# Designing a nanobody against a Streptomyces DUF6299 protein

The target is a DUF6299 domain-containing protein from an unclassified Streptomyces, possibly a single domain of it. Its site combines a patch of strands rich in glycine and alanine with a neighbouring stretch rich in leucine and proline.

Target sequence: MPLRPVLGALGAAAAAVLALSTPATAAPDANLTIDQTARLSADGTVTVYGTYRCFDANGLVFVGAAISQDPSATRYGIGGTRAVCDGAYHRWHNSGTVTPNRLTPGPARVEAALVELSSHNGLPLPDIHATRHRDVVLVAD

Starting nanobody: QVQLQESGGGLVQPGGSLRLSCAASGSIASFSYLGWYRQPPGKQREWVATIMIFGITAYADSVKGRFAISRDNAKNTVYLQMNDLKPEDTAVYYCNAGERRRLSWGQGTQVTVSS

Co-folded model of the target and the binder:
């Protein structure tokens, strides 16, 4: 976002504010988010939610996600949802059944990514554009 | 480095089903890319389906809704379930696996859809 300093009778205060606001570039990546609550159904289906934004892409773009729980180091892929890359923010959700290991309600960690499948010399290959991870709470339905 | 062997091809009538298997000589769990390609008679090899990280799948338009790619890491095997087969699906089917710049290819399995 462009900063627009307002010049006027408060010029000295505006300059001090600009100096204090220099670390604004540390803001979280707004192009991909993960909601803090994920759902676990009785049949073992897990659903993860969030938002994304992407711009015109050369190939198909997906929001992919995986989930894990302590003490298990196993990461469970919960598939991909087709993304619309029109520059607007959209909600995403991914659902998948996790086998053979069973998740339980409680703390979990989710990783998500924007993945583009684009042609490289006639071979569709994945390119990862953004990644995000978050500690979430897996809640029983 | 990994060796791939396709199986499950054969002769089938239109509307029929086949399940192709691609057995790997080693672990596929860490591979970022697993795919199926086919070469129809007299044509260039064409992409059919891919399964990637997070379990994301993608399909060529000509097979979408009829074919399903899957993997079983415990068996080091990739599958292609082919339903509602058409004469246009006649081809040698190849699997591939690995990383973006180091893909191994199988030898192929013939699928023939003919009445």
């Amino acid at each position: 976002m462009p900063l627009r300093p307002v010049l006027g009778a408060l010029g000295a205060a505006a300059a001090a504010v600009l100096a204090l606001s220099t670390p604004a570039t540390a803001a979280p990546d707004a192009n991909l988010t993960i909601d803090q609550t994920a759902r676990l159904s009785a049949d073992g289906t897990v659903t993860v939610y969030g938002t994304y934004r992407c711009f015109d892409a050369n190939g198909l773009v997906f929001v992919g996600a995986a989930i894990s729980q302590d003490p298990s180091a196993t990461r469970y892929g919960i598939g991909g949802t087709r993304a619309v890359c029109d520059g607007a923010y959209h909600r995403w959700h991914n659902s998948g059944t996790v086998t053979p290991n069973r998740l339980t309600p409680g703390p979990a960690r989710v990783e998500a990514a924007l993945v583009e499948l684009s042609s490289h010399n006639g071979l569709p290959l994945p390119d990862i554009h953004a990644t995000r991870h978050r500690d979430v709470v897996l809640v029983a339905d | 480095q990994v060796q791939l062997q396709e199986s499950g091809g054969g002769l089938v009538q239109p509307g029929g089903s086949l399940r192709l298997s691609c057995a790997a000589s080693g672990s596929i769990a860490s591979f970022s890319y697993l795919g199926w390609y086919r070469q129809p008679p007299g044509k260039q090899r064409e992409w059919v389906a891919t399964i990637m990280i997070f379990g994301i799948t993608a399909y060529a338009d000509s097979v979408k809704g009829r074919f399903a790619i899957s993997r079983d890491n415990a068996k080091n095997t990739v599958y292609l379930q082919m339903n509602d087969l058409k004469p246009e699906d006649t081809a040698v089917y190849y699997c591939n696996a690995g990383e973006r710049r180091r893909l191994s290819w199988g030898q192929g399995t013939q699928v023939t859809v003919s009445s």

Every structure here is predicted, and every binding outcome is inferred from those predictions rather than measured. Nanobody residues are numbered sequentially, without an antibody scheme.

At the start, the binder's CDR2 loop covers the strands, with Phe54 over target Gly64, Ala65 and Ala66. Binder Tyr33 in CDR1 and the framework residues Tyr37 and Trp47 meet the target's Leu123 to Pro126 stretch. Each step mutates the reference, meaning the best design so far.

## CDR1, CDR3 and the strand patch

Q: What does L34V do in CDR1?

A: It is predicted to be neutral and is not kept. Neither leucine nor the smaller valine has a steady contact with the target.

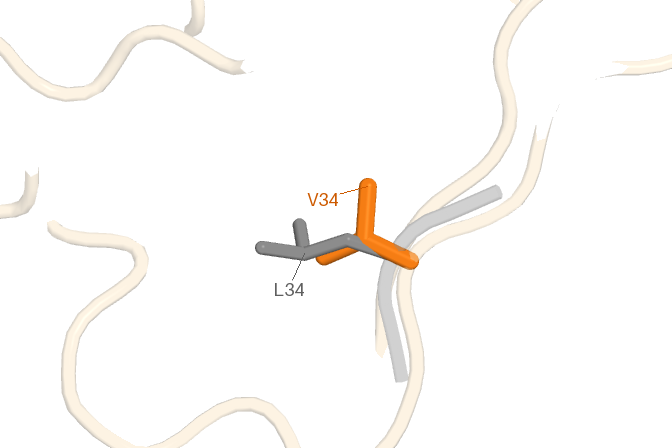
L34V has no target residue near enough to draw; close-ups show the old side chain in gray, the new one in orange and target residues in blue. The close-ups each come from a single predicted structure, whose polar contacts are dashed; the text goes by what most predictions agree on, which may be fewer bonds.

Q: What about F54V/R100P/L103E, across CDR2 and CDR3?

A: Predicted binding is weaker, and the pose shifts. Binder Val54 trades phenylalanine's backbone hydrogen bond with target Gly79 for bonds with Ala65 and Ala66. Binder Pro100 loses arginine's salt bridge to target Asp127, while Glu103 puts a charge beside target Leu125. Any of these could contribute.

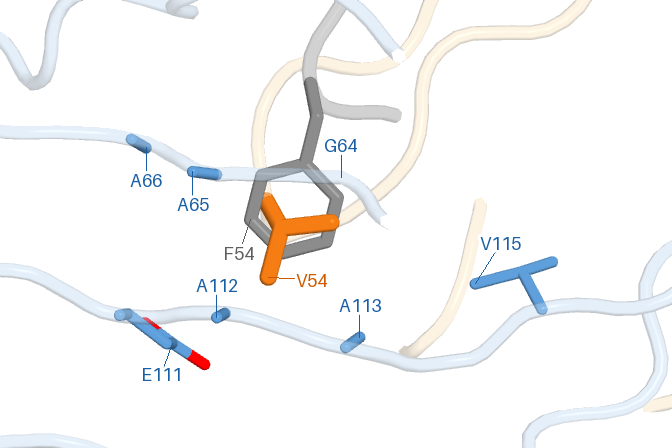
F54V with target residues including Gly64, Ala65, Ala66 and Ala113.

Q: How does R100Y fare in CDR3?

A: Predicted binding is about the same, so the reference stands. Tyrosine gives up the salt bridge and only brushes target His120, Pro126 and Asp127, suggesting that a charge at this position is dispensable.

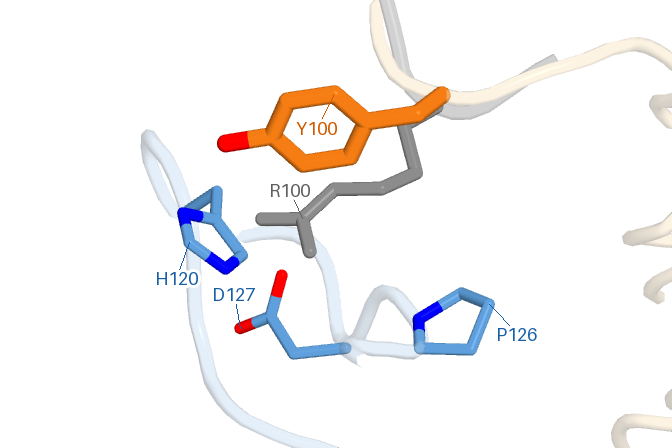
R100Y near target His120, Pro126 and Asp127, with the old binder laid onto the new pose.

Q: And L103V, also in CDR3?

A: The variant is predicted to bind more tightly and becomes the reference. Both side chains merely graze target Leu123. Elsewhere, binder Ile53 gains contact with target Val115, and binder Phe54 with target Ala112, so the benefit may be indirect, through better seating of CDR2.

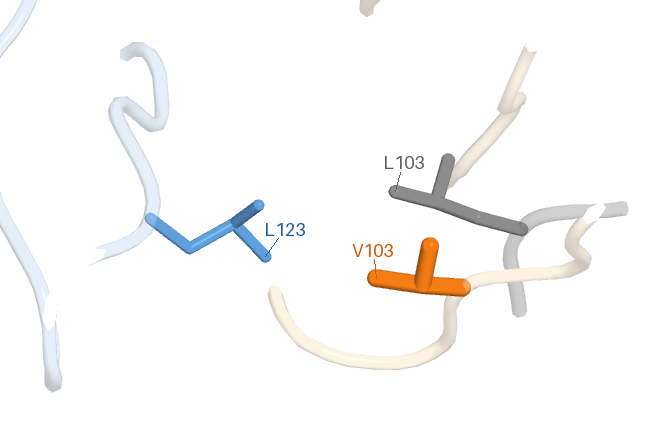
L103V beside target Leu123.

## CDR2 and the strands

Q: What happens with G55D?

A: It is predicted to be beneficial and is carried forward. Glycine lightly touches target Gly79, and aspartate also brushes Gly77, while binder Trp105 loses contact with target Leu123. These changes do not explain the gain.

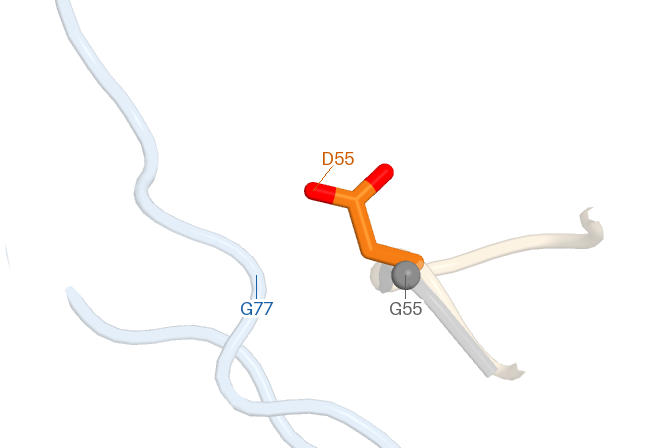
G55D beside target Gly77.

Q: What does M52I do?

A: This variant is predicted to bind worse. Binder Met52 spans target Phe62, Leu117 and Pro126, whereas isoleucine misses Phe62. Binder Phe54 also exchanges target Ala112 for Val115, and binder Tyr37 loses target Pro124. Methionine's longer, flexible chain probably bridges the site more easily.

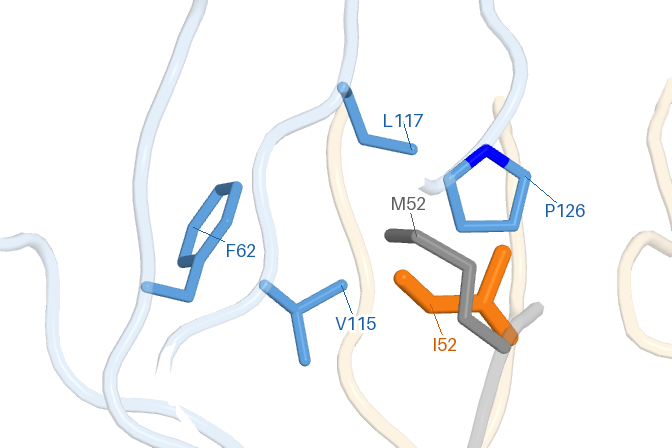
M52I among target Phe62, Val115, Leu117 and Pro126.

## The leucine and proline stretch

Q: How does Y33S fare in CDR1?

A: It is predicted to be deleterious. The tyrosine ring rests against target Leu125 and Pro126, while serine instead hydrogen-bonds to the backbone of Pro124. Binder Ser32 picks up contact with target Pro126, but this apparently does not replace the ring's nonpolar surface here.

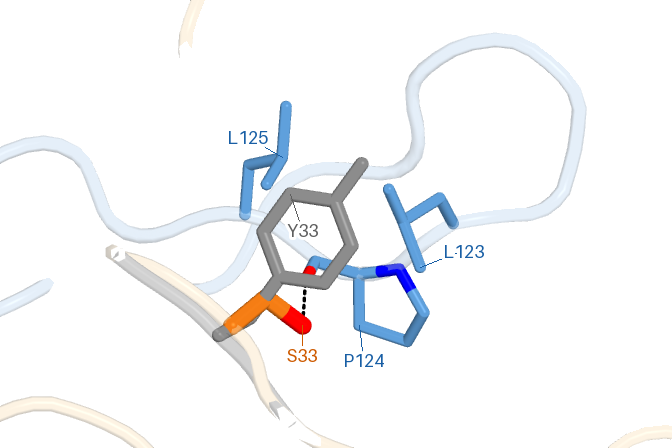
Y33S near target Leu123, Pro124 and Leu125, with the old binder laid onto the new pose.

Q: What about Y33S/L34V/R100G, across CDR1 and CDR3?

A: Predicted binding is stronger, and all three mutations enter the reference. Binder Ser33 lies against target Pro126, Val34 has no steady contact, and Gly100 skims target Leu125, which is all Arg100 does by this stage. Binder Trp105 regains target Leu123.

Y33S alone is predicted to be deleterious and L34V neutral in an earlier design, so context matters. Glycine might let CDR3 settle beside a smaller residue 33, but no variant isolates its effect.

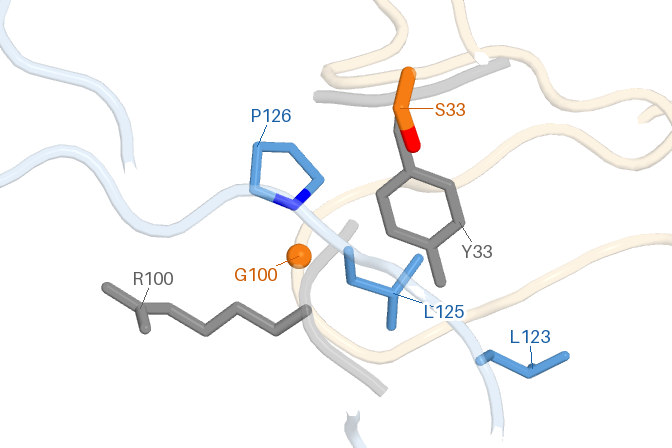
Y33S/R100G with target Leu123, Leu125 and Pro126.

Q: What does G98L do in CDR3?

A: It is predicted to be neutral and is left behind. Unlike glycine, leucine reaches target Leu125 and Pro126. However, binder Arg101 loses its hydrogen bond and packing with target His120, and binder Val103 loses target Leu123. Gains and losses may cancel.

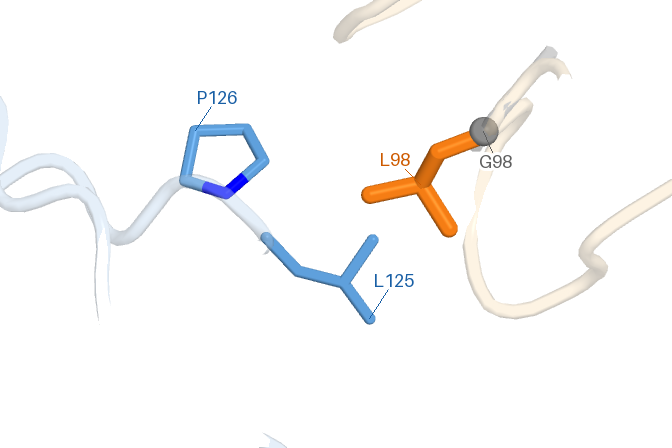
G98L beside target Leu125 and Pro126.

## CDR2 and CDR3 across the site

Q: How does A29S/I56T/R101G, with a mutation in each CDR, compare?

A: It is predicted to bind far more weakly, and the pose shifts. Binder Thr56 keeps target Phe62 and Gly64 but loses isoleucine's contacts with Gly80 and Val115. Removing binder Arg101 removes a hydrogen bond to target His120 and a salt bridge to Asp127, and binder Phe54 loses its backbone bond too. Residue 29 has no steady contact in either form, making the other mutations likelier causes.

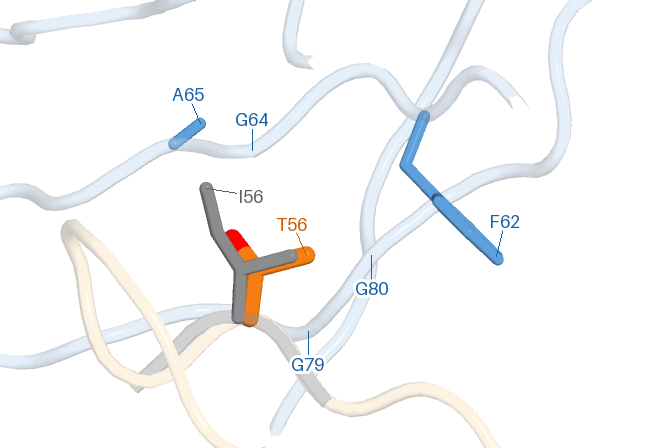
I56T near target Phe62, Gly64 and Gly80, with the old binder laid onto the new pose.

Q: And I56M/G100S/V103P?

A: Predicted binding is much weaker. Binder Met56 and Ser100 keep their predecessors' contacts, but Pro103 loses valine's hold on target Leu123 and Leu125. Binder Met52 also loses target Phe62, and binder Ile53 loses target Val115 and Ile128. Proline may distort CDR3, or methionine may displace its CDR2 neighbours.

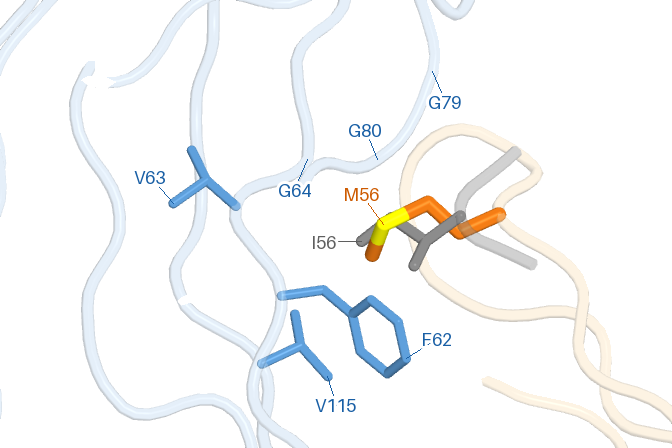
I56M among target residues including Phe62, Gly64, Gly80 and Val115.

Q: What happens with D55Q in CDR2?

A: The variant is predicted to bind worse. Glutamine sits more firmly against target Gly77 than aspartate does, while binder Arg101 loses packing against target His120. Since aspartate outperforms both glycine and glutamine, a short acidic side chain may suit this position, though the contacts do not show why.

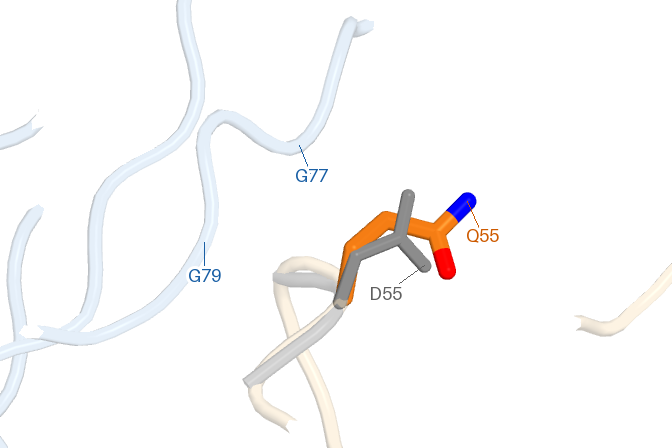
D55Q beside target Gly77 and Gly79.

## Around the rim of the interface

Q: What does E99V do in CDR3?

A: Predicted binding is essentially unchanged, and Glu99 stays. Neither the charged nor the nonpolar side chain steadily engages the target.

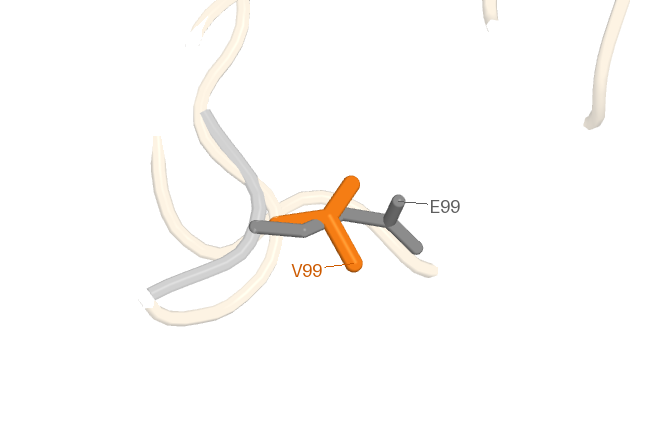
E99V, with no target residue close enough to draw.

Q: How does S32Q fare in CDR1?

A: It is predicted to be neutral and is not adopted. Serine grazes target Pro126, and glutamine also reaches Ile128, probably too lightly to matter.

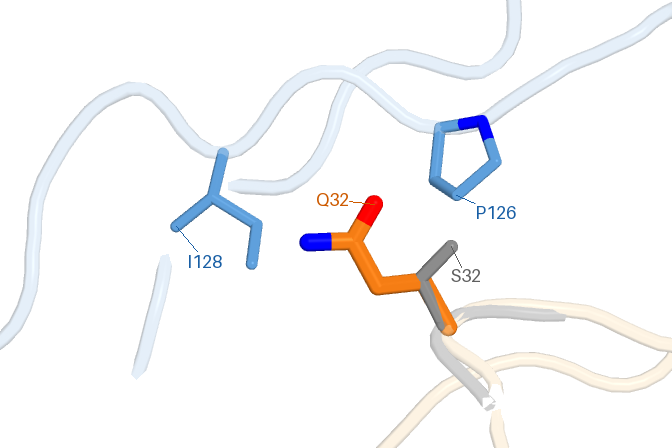
S32Q near target Pro126 and Ile128.

Q: What about N96K, at the base of CDR3?

A: It is predicted to be strongly deleterious. Both residues only brush target Leu123, but contacts change elsewhere. Binder Trp47, Phe54 and Ala58 lose target Leu117, Ala112 and Phe62, respectively, although binder Asp55 settles against target Gly77. The longer, charged lysine may disturb how the whole binding face sits.

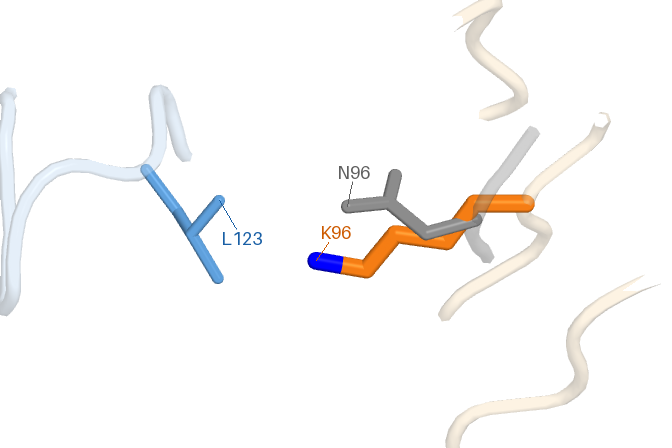
N96K beside target Leu123.

## The CDR loops together

Q: What happens with S32D/F54H/R101L?

A: The variant is predicted to bind far worse, in a shifted pose. Binder His54 retains only target Glu111, losing the glycine and alanine patch and the bond to Gly79. Binder Leu101 replaces arginine's polar interactions with a light touch on target Leu125, and binder Asp32 has no steady contact. The losses at 54 and 101 are plausible causes but cannot be separated.

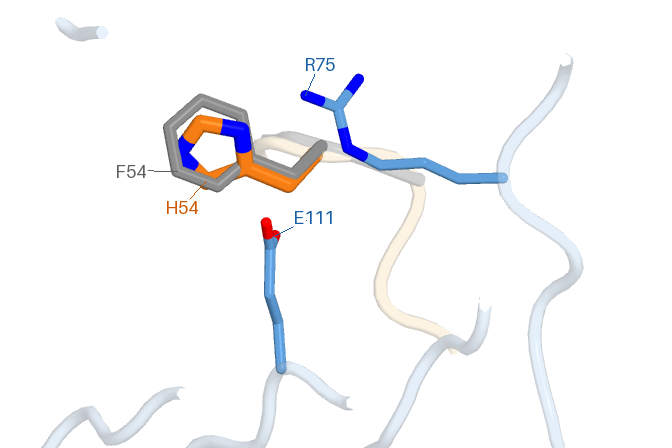
F54H near target Arg75 and Glu111, with the old binder laid onto the new pose.

Q: How does M52W/D55Y/G100V compare?

A: It is far inferior by the score, and the binder cannot be placed reliably. In the reference, Met52 fits against target Phe62, Leu117 and Pro126, while binder Asp55 and Gly100 make glancing contacts. Each mutation adds bulk, so crowding is possible, but the new contacts are unknown.

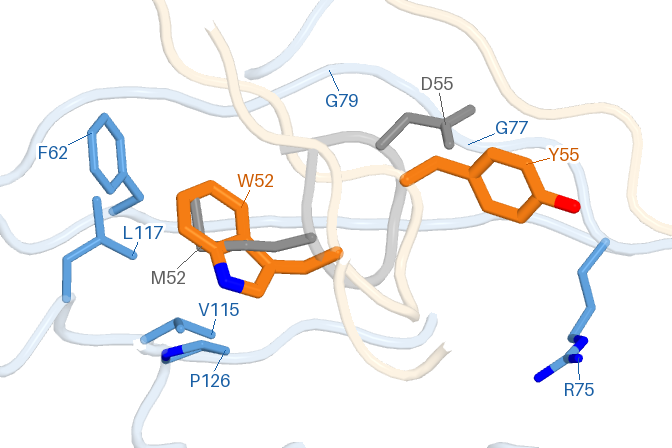
M52W/D55Y with target residues including Phe62, Gly77, Leu117 and Pro126.

Q: What does S32V/S33L/D55E do?

A: Predicted binding is much weaker, with a pose too uncertain to interpret. The reference's serines lie by target Pro126, and its Asp55 by target Gly77 and Gly79. Larger residues might fit poorly in either place, but none can be singled out.

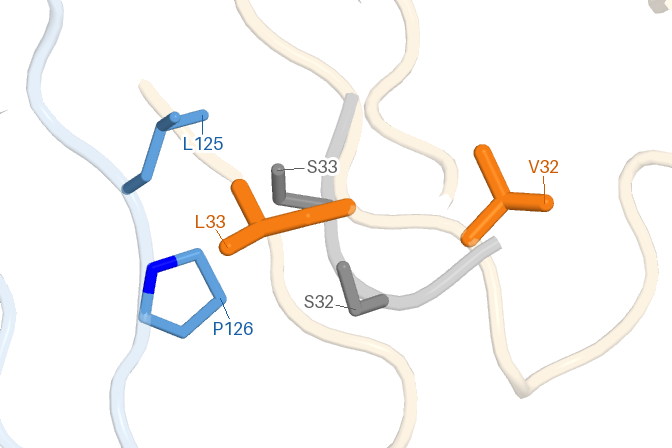
S32V/S33L near target Leu125 and Pro126, with the variant laid onto the earlier design's pose.

## The whole interface

The best design is the reference set at step 8, carrying Y33S/L34V/G55D/R100G/L103V. It is predicted to bind far better than the starting nanobody, and its interface is modelled with confidence.

Final nanobody: QVQLQESGGGLVQPGGSLRLSCAASGSIASFSSVGWYRQPPGKQREWVATIMIFDITAYADSVKGRFAISRDNAKNTVYLQMNDLKPEDTAVYYCNAGEGRRVSWGQGTQVTVSS

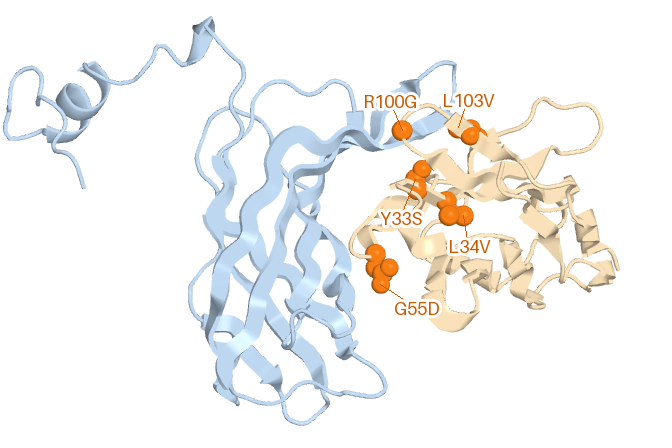
The final complex, with the target in pale blue, the binder in pale orange and the side chains that differ from the start as orange spheres.

The predictions favor a hydrophobic CDR2 over the target's strands, where small side chains leave room for a flat ring. Binder Phe54 covers that patch and forms a backbone hydrogen bond with target Gly79. Beside it, flexible Met52 and aliphatic Ile53 and Ile56 meet the nonpolar surface around target Phe62 and Val115. The preference for Met52 is tested alone, whereas support for Phe54 and Ile56 comes from combined mutations. Aspartate is the favored residue among those tried at 55.

Along the target's leucine and proline stretch, the favored binder offers the framework aromatics Tyr37, Trp47 and Trp105 and a compact, nonpolar Val103. Its Arg101 adds polar links to target His120 and Asp127. The small binder residues Ser33 and Gly100 are favored as a set with Val34.

In the binder, the predictions argue against lysine at 96, isoleucine at 52, glutamine at 55 and Y33S alone. They also disfavor the combinations that replace Phe54, Ile56 or Arg101, put proline in CDR3, or enlarge several interface residues at once.